# Nanobody substitutions against a phage protein

The target was a phage protein, possibly a single domain of it.

Target sequence: MKKDKIVLFIDGKEETFERDLAKNPLNLTDYTNAGYLTYASANFNKKEEIKPKDVDNIMEANIKFIVAYFQNQFTYDQCKNGLNPAFMNVLLPKLLEKAQGVVGGEEFPKK

Starting nanobody, numbered sequentially rather than by an antibody scheme: QVQLQESGGGLVQAGGSLRLSCAASGSISSILSMGWYRQAPGKQRELLASILRSGVISYADSVKDRFTISRDNAKNTVYLQINSLKPEDTAVYYCNSIGWADPDTVKKYWGQGTQVTVSS

Predicted starting complex, target first:
Amino acid sequence: MKKDKIVLFIDGKEETFERDLAKNPLNLTDYTNAGYLTYASANFNKKEEIKPKDVDNIMEANIKFIVAYFQNQFTYDQCKNGLNPAFMNVLLPKLLEKAQGVVGGEEFPKK
Amino acid sequence: QVQLQESGGGLVQAGGSLRLSCAASGSISSILSMGWYRQAPGKQRELLASILRSGVISYADSVKDRFTISRDNAKNTVYLQINSLKPEDTAVYYCNSIGWADPDTVKKYWGQGTQVTVSS
């Protein structure tokens, strides 16, 4: 089982946080949170007129998903202020794919 | 200002596949989202798939098992792989982007559209 990692800049230094899927397996909460984020994304794209607040709201949804995925080991504000945007763009799609039940073709052990 | 150039449409037999491409140019850093719509004659324009700058992807329920959106950030291009095509998929397919036009204004930009025609 792989460990998922995130690096946040907190209080002047880089801090690494992990989710070990062997110890904290993906569950239906992760699935539901991923579903909400994809639903929010679709609604953002469907809006006839998009306002700056809508941009804020979708960014908030992205951050909330990340915080929940890493089981609240860090706060919303720590994530928002400490996550490198380029890293988010690589990390977030991978986490969503896992939470939605797609794991790069690998089979999970039964139990 | 963002310009979108679509390609990859055409005539295909039912059961076939096409890969649509949409290359973005101009104010690339202002883009927040890219997506694909389609519109058949007499029908409402339908959002099929989207990808946020953050990489979050969503699909319409009607196509999620047959269509795949992807992107190549180095080329500023998004793709729509459309598989198992049916005559009812016949439509003009539009690429769109959502982005900042200025610090206070978000706008949608549209490509010219590319025709996909599925014959039985």
């Amino acid at each position: 089982m792989k460990k998922d990692k995130i690096v946040l800049f907190i209080d002047g230094k880089e801090e690494t946080f992990e989710r070990d899927l062997a110890k904290n397996p993906l569950n239906l909460t992760d699935y539901t949170n991923a579903g909400y984020l994809t639903y929010a994304s679709a609604n953002f794209n469907k809006k006839e007129e998009i306002k700056p607040k809508d941009v804020d709201n979708i960014m908030e949804a992205n951050i909330k998903f990340i915080v929940a995925y890493f089981q609240n080991q860090f706060t919303y504000d720590q994530c928002k202020n400490g996550l490198n945007p380029a890293f988010m763009n690589v990390l977030l799609p991978k986490l969503l794919e896992k939470a939605q039940g797609v794991v790069g073709g690998e089979e999970f052990p039964k139990k | 200002q963002v310009q979108l150039q679509e390609s990859g449409g055409g005539l295909v037999q039912a059961g076939g596949s096409l890969r649509l491409s949409c290359a973005a140019s101009g104010s690339i850093s202002s883009i927040l989202s890219m997506g694909w719509y389609r519109q058949a004659p007499g029908k409402q324009r339908e959002l099929l798939a989207s990808i946020l700058r953050s990489g979050v992807i969503s699909y319409a329920d009607s196509v999620k098992d047959r269509f795949t959106i992807s992107r190549d950030n180095a080329k500023n291009t998004v793709y729509l792989q459309i598989n198992s095509l049916k005559p009812e998929d016949t439509a003009v397919y539009y690429c769109n982007s959502i982005g900042w036009a200025d610090p206070d204004t978000v706008k949608k930009y549209w490509g010219q559209g590319t025709q996909v025609t599925v014959s039985s």

All structures and binding effects here are a model's predictions, not experimental results.

## CDR2 and its partners

The first candidate was S54D+G55H. In CDR2, Ser54 had hydrogen-bonded to target Asn62, while Gly55 only grazed target Pro93. The pair was predicted to be very damaging. His55 reached target Asn89, Leu92 and Pro93, but Asp54 lost the Asn62 bond, which may have outweighed that gain. The starting design remained the template.

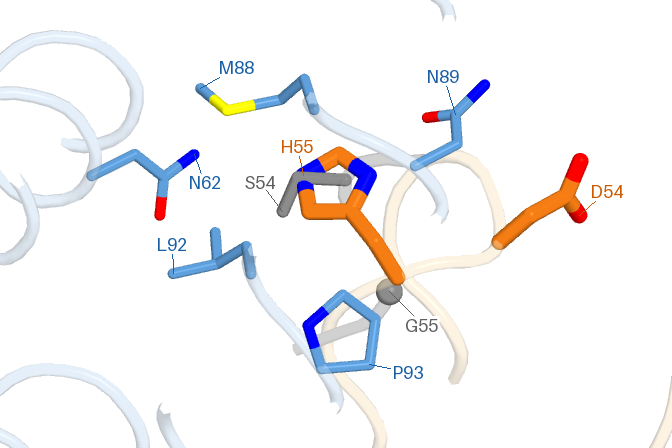
S54D+G55H near target Asn62, Asn89 and Pro93, with old side chains gray, new ones orange and target residues blue. These views use one predicted model apiece and draw its polar contacts as dashes; a bond that most other predictions lack is treated as absent in the text.

R53D+G55W replaced Arg53, which brushed target Asn89, and the same glycine. The modelled interaction got much weaker. Trp55 lay against target Met88, Asn89, Leu92 and Pro93, while Asp53 made only faint contacts. The bulky ring or the charge reversal could have been responsible.

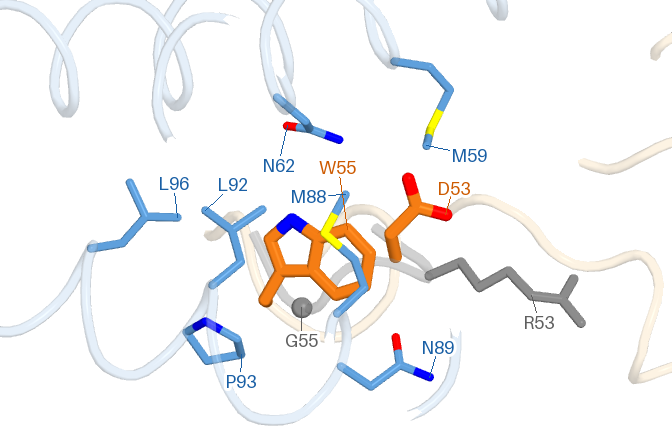
R53D+G55W beside target Met88, Asn89, Leu92 and Pro93.

V56T+S58Q+K108W altered Val56, nestled among target Leu37, Leu92 and Leu96; Ser58, against target Ala42; and CDR3's Lys108, bonded to the backbone of target Asn45 and Lys47. This candidate was far less likely to bind, by the model. It could not be placed reliably, so no contacts explained the result, although tryptophan cannot reproduce lysine's flexible, charged tip.

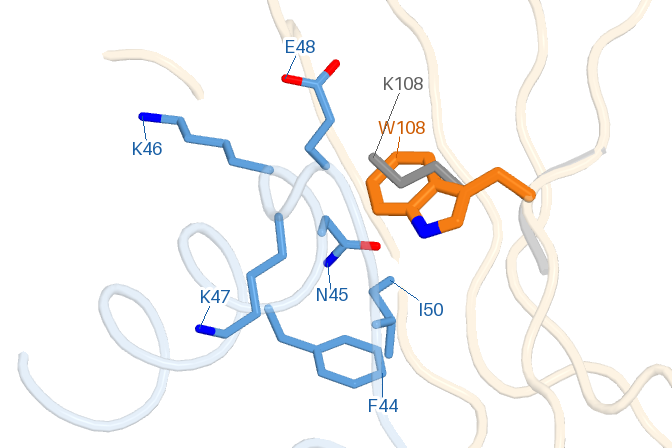
K108W, overlaid on the template's pose, near target Asn45 and Lys47.

S54R changed only the serine bonded to target Asn62. It was predicted to destabilize the complex severely, and no dependable binding arrangement emerged. Arginine was probably too long for a site that accommodated a small hydroxyl side chain.

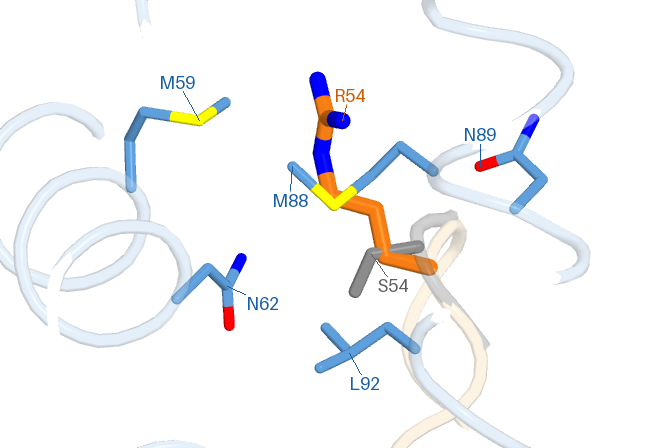
S54R with target Asn62, Met88 and Asn89.

## Around target Phe44

I98V shortened a CDR3 residue that rested on target Phe44, Asn45 and Ile50. The candidate was predicted to bind worse. Valine kept Phe44 and Ile50 but no longer reached Asn45, suggesting that isoleucine's extra carbon filled useful space.

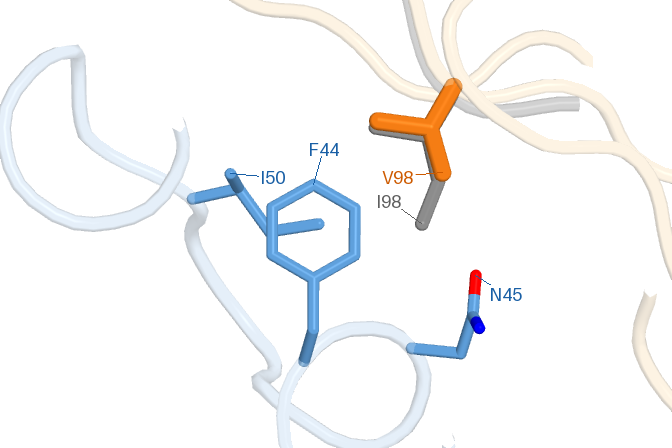
I98V among target Phe44, Asn45 and Ile50.

L32I reshaped a CDR1 side chain that touched target Val55. The substitution was predicted to be advantageous, and this candidate became the template. Ile32 kept Val55 and added target Phe44. Branching closer to the backbone apparently fitted this hydrophobic patch better at no change in size.

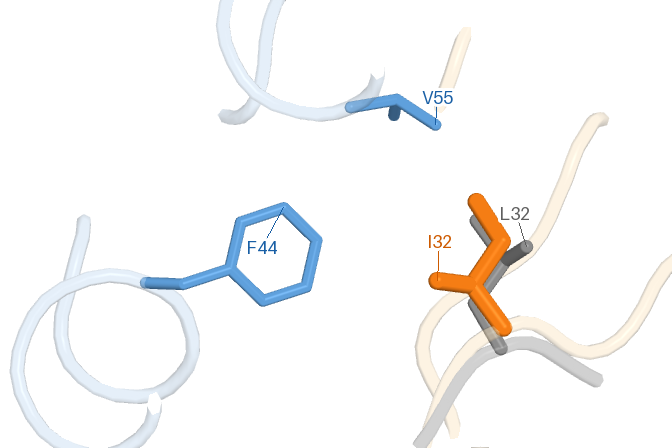
L32I next to target Phe44 and Val55.

I32P+R53K+S54N replaced that isoleucine, the arginine near target Asn89 and the serine bonded to target Asn62. The model made binding much less likely. Asn54 bonded to target Ser41 and Asn62, and Lys53 made only light contacts. Pro32 lost target Val55, and the nanobody's framework residues Tyr37 and Leu47 let go of target Asn45 and Lys46, losses that plausibly dominated.

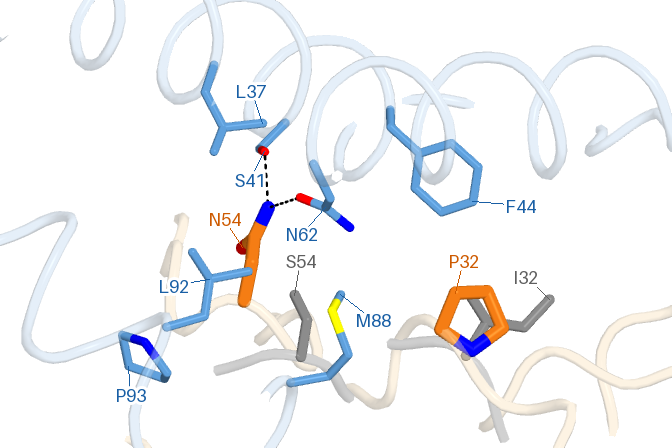
I32P and S54N with target Ser41, Phe44 and Asn62.

## Target Asn45 and its surroundings

M34E+G99R changed a CDR1 and a CDR3 residue, neither in steady contact with the target. The pair was predicted to stabilize the complex and was carried forward. Glu34 merely skimmed target Asn45, and Arg99 had no stable partner. Elsewhere, nanobody Ser33 met target Phe44, nanobody Tyr37 gained a bond to the Asn45 side chain, and nanobody Leu47 met target Ala42. Other contacts lapsed, including nanobody Ser50's bond to Asn45. The benefit seemed indirect and could not be assigned to either substitution.

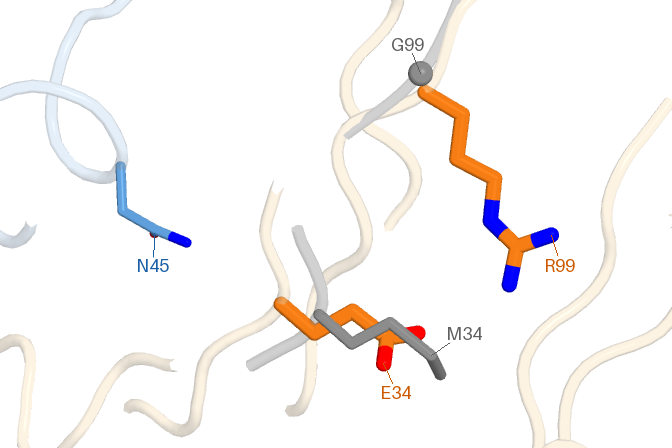
M34E+G99R shown with target Asn45.

G35P+D104L+V106S involved Gly35, just within reach of target Asn45; Asp104, at the edge of target Pro52; and Val106, against target Ile50. Predicted binding was far worse. Pro35 pressed on Asn45, Ser106 bonded to the Ile50 backbone, and Leu104 hardly engaged. The nanobody shifted, losing its Ile32 contact with target Val55 and its Tyr37 bond to the Asn45 side chain, perhaps because proline disturbed the strand.

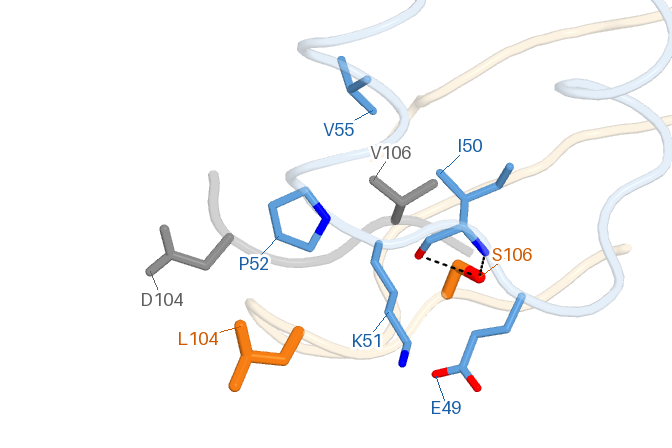
D104L and V106S near target Ile50 and Pro52.

S50Y enlarged a CDR2 serine lying against target Asn45. The modelled interaction weakened sharply. Tyr50 touched target Ser41, Ala42 and Asn45 and bonded to the Ala42 backbone, but the recently gained contacts of nanobody Ser33, Tyr37 and Leu47 disappeared. The ring probably wedged its neighbours away from the target helix.

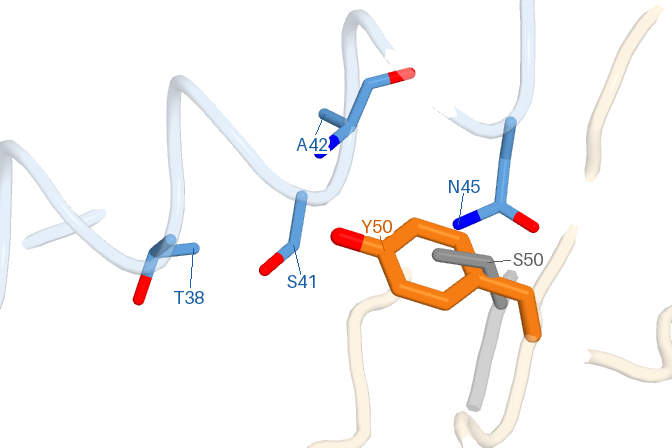
S50Y against target Ser41, Ala42 and Asn45.

E34V+R53S removed two charges, from residues only lightly touching target Asn45 and Asn89, respectively. It was predicted to be damaging. Val34 had no steady contact, and Ser53 stayed marginal. Nanobody Ser33, Tyr37 and Leu47 again lost their newer contacts, consistent with a supporting role for Glu34, though not proof of one.

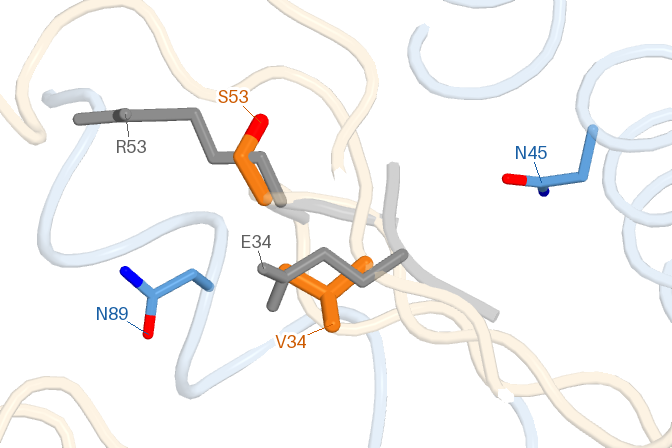
E34V+R53S with target Asn45 and Asn89.

## Across the three loops

I32V+S54G+K108R changed Ile32, on target Phe44 and Val55; Ser54, now touching target Met88 as well as Asn62; and Lys108, bonded to the target backbone. The candidate was predicted to bind much worse. Val32 and Arg108 kept their partners, whereas Gly54 traded the Asn62 bond for a backbone bond to target Asn89. That exchange may have been costly, as may the loss of nanobody Tyr37's bond to the target Asn45 side chain.

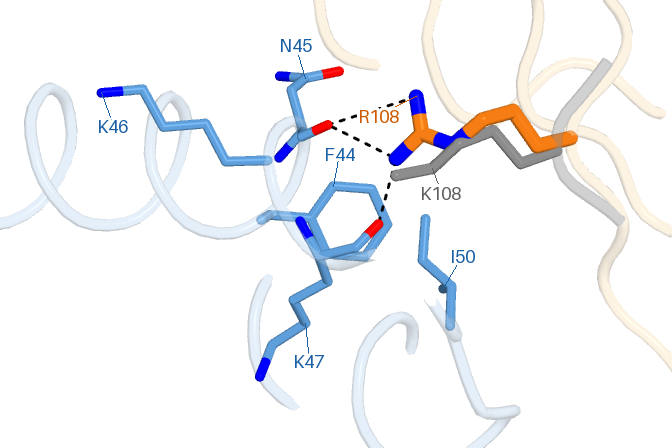
K108R beside target Asn45, Lys46 and Lys47.

S58Y+N96Y+K108Y replaced Ser58, now bonded to the backbone of target Thr38; Asn96, bonded to target Asn45; and Lys108, bonded to the Asn45 and Lys47 backbone. It was predicted to be highly destabilizing. No trustworthy pose was found, so crowding by tyrosines around Asn45 was only a possible explanation.

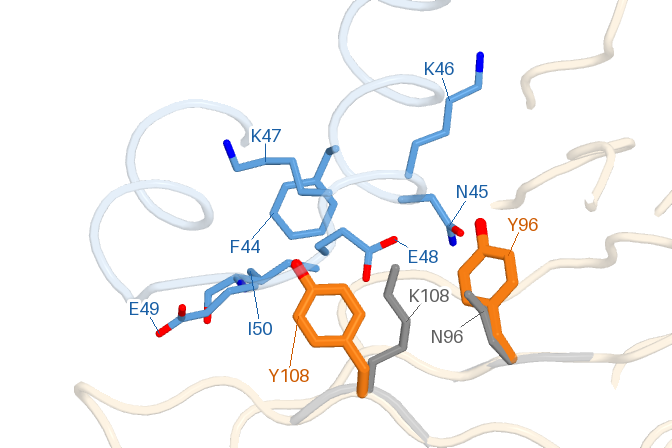
N96Y and K108Y, superimposed on the template's pose, near target Asn45 and Lys47.

L52M+V56P altered Leu52, against target Ser41 and Ile58, and Val56, against target Leu37, Thr38, Leu92 and Leu96. By the model, binding became far less likely. Met52 added target Phe44, but Pro56 gave up Thr38 and Leu92, and nanobody Ile32 lost target Val55. Proline may have constrained CDR2 while covering the leucines less well.

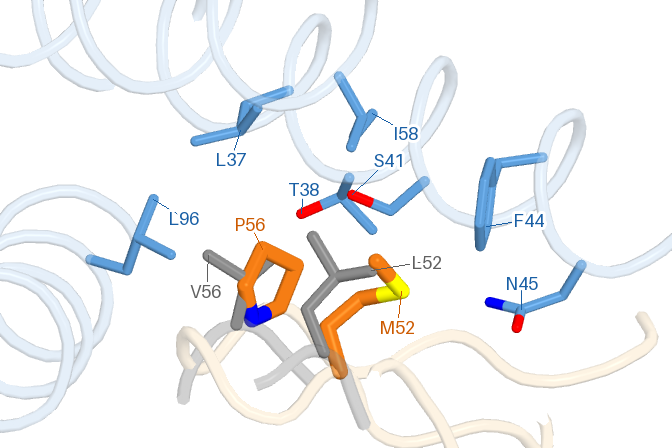
L52M+V56P among target Leu37, Ser41, Phe44, Ile58 and Leu96.

S54Y+V56M enlarged the serine at target Asn62 and the valine in the target's leucine cluster. The modelled interaction got much weaker. Met56 retained the cluster and made a backbone bond to Asn62, but Tyr54 left Asn62 for target Pro85. As with arginine, a large residue at position 54 seemed not to fit.

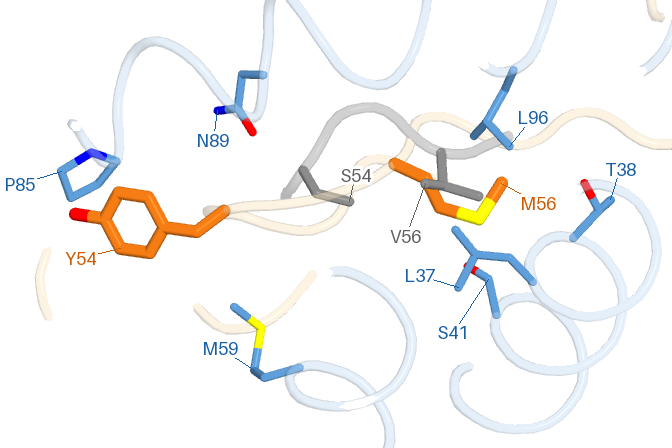
S54Y+V56M with target Leu37, Pro85 and Leu96.

S33K+R53F+S58T changed Ser33, which touched target Phe44 and bonded to Asn45; Arg53, near target Asn89; and Ser58, at target Thr38. It was predicted to be severely damaging. The pose moved: Lys33 reached target Ile50 and the Asn45 backbone, Phe53 met target Ile58 and Met59, and Thr58 bonded to Asn45. Nanobody Tyr37 lost its hold on Asn45, which these replacements apparently could not offset.

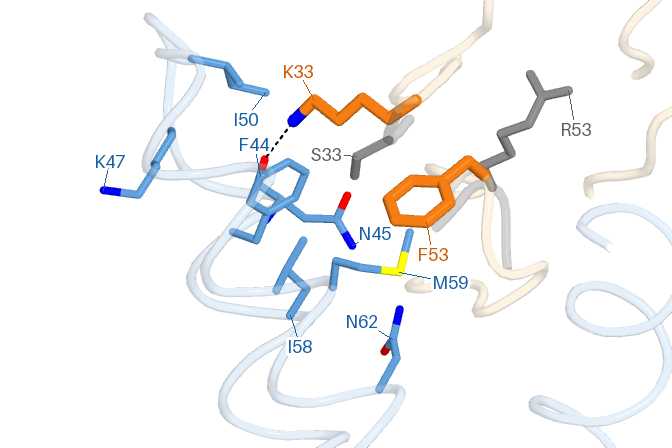
S33K and R53F near target Asn45, Ile50, Ile58 and Met59.

## CDR2 against the target helices

S54T+G55N+S58F replaced Ser54, at target Asn62 and Met88; Gly55, faintly touching target Asn89 and Pro93; and Ser58, at target Thr38. The candidate was predicted to bind better and became the template. Thr54 kept the Asn62 hydrogen bond and fitted against that residue, Asn55 bonded to the Asn89 backbone and touched Pro93, and Phe58 lay on target Tyr39 and Ala42. Adding contacts while preserving the hydroxyl bond probably helped, though no substitution was tested alone.

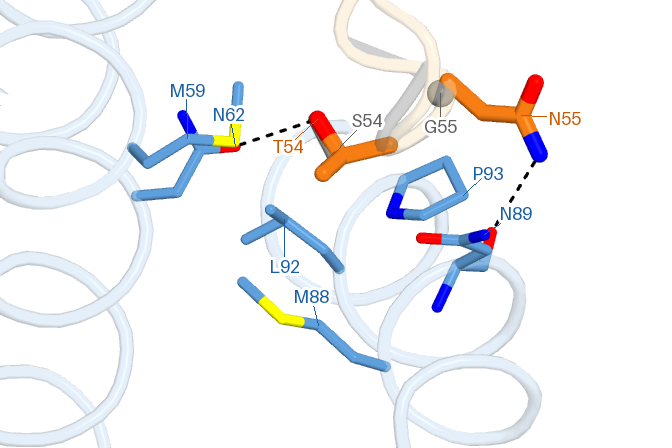
S54T and G55N beside target Asn62, Asn89 and Pro93.

R53Q+V56T+I57E changed Arg53, whose backbone now bonded to target Asn89; Val56, in the target's leucine cluster; and Ile57, grazing target Thr38. It was less likely to bind, by the model. Gln53 kept the backbone bond and added target Met59, while Glu57 stayed peripheral. Thr56 bonded to target Asn62 but lost Leu92, hinting that a hydroxyl suited this greasy site less than a methyl.

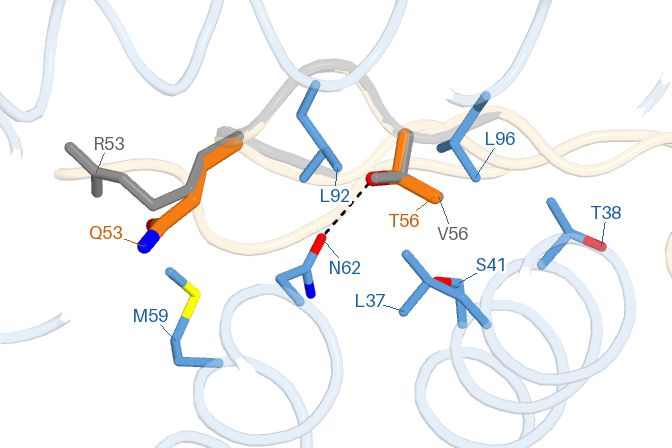
R53Q and V56T with target Leu37, Met59, Asn62 and Leu92.

S50F replaced the serine against target Asn45. The substitution was predicted to destabilize the complex greatly. Phe50 covered target Ser41, Ala42 and Asn45, yet nanobody Ser33, Tyr37 and Leu47 lost the same contacts as with tyrosine. The shared result pointed to ring bulk as the problem.

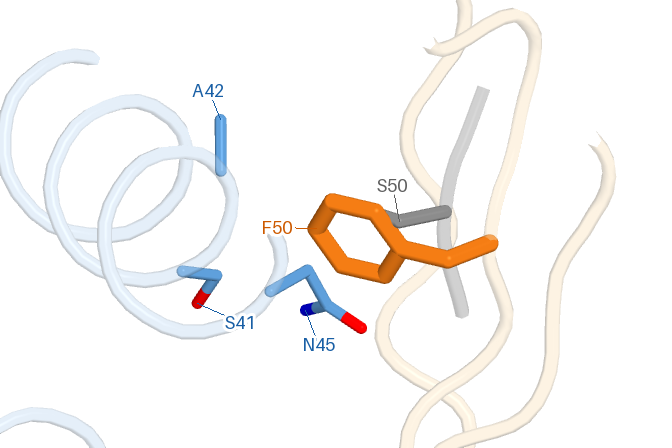
S50F against target Ser41, Ala42 and Asn45.

## What the target favored

The best design carried L32I+M34E+S54T+G55N+S58F+G99R and was predicted to bind far better than the starting nanobody, with a confidently modelled interface.

Final sequence: QVQLQESGGGLVQAGGSLRLSCAASGSISSIISEGWYRQAPGKQRELLASILRTNVIFYADSVKDRFTISRDNAKNTVYLQINSLKPEDTAVYYCNSIRWADPDTVKKYWGQGTQVTVSS

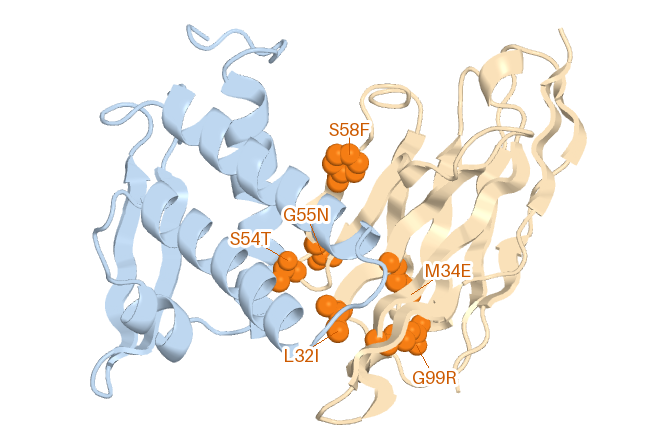
The final complex, with the target pale blue, the nanobody pale orange and substituted side chains as orange spheres.

The predictions favored a close fit around target Asn45, with hydrogen bonds from nanobody Ser33, Tyr37, Asn96 and Lys108 and a small residue at position 50. The neighbouring hydrophobic surface of target Phe44, Ile50, Pro52 and Val55 was covered by nanobody Ile32, Ile98, Trp100 and Val106, with isoleucine preferred over leucine at 32 and over valine at 98. Glu34 and Arg99 were favored together despite making little direct contact.

In CDR2, the predictions favored a small hydroxyl residue at 54 for target Asn62, and nonpolar Val56 for target Leu37, Leu92 and Leu96. Asn55, reaching the target Asn89 backbone, and Phe58, over target Tyr39 and Ala42, were favored in combination with Thr54.

The clearest things to avoid were aromatic rings at 50, arginine at 54 and shortening Ile98. Prolines at 32, 35 or 56, rings at 54 or 55 and replacements of Lys108 appeared only in unfavorable combinations, making them weaker warnings. Throughout, new contacts often failed to improve predicted binding when they displaced those already holding target Asn45 and Asn62.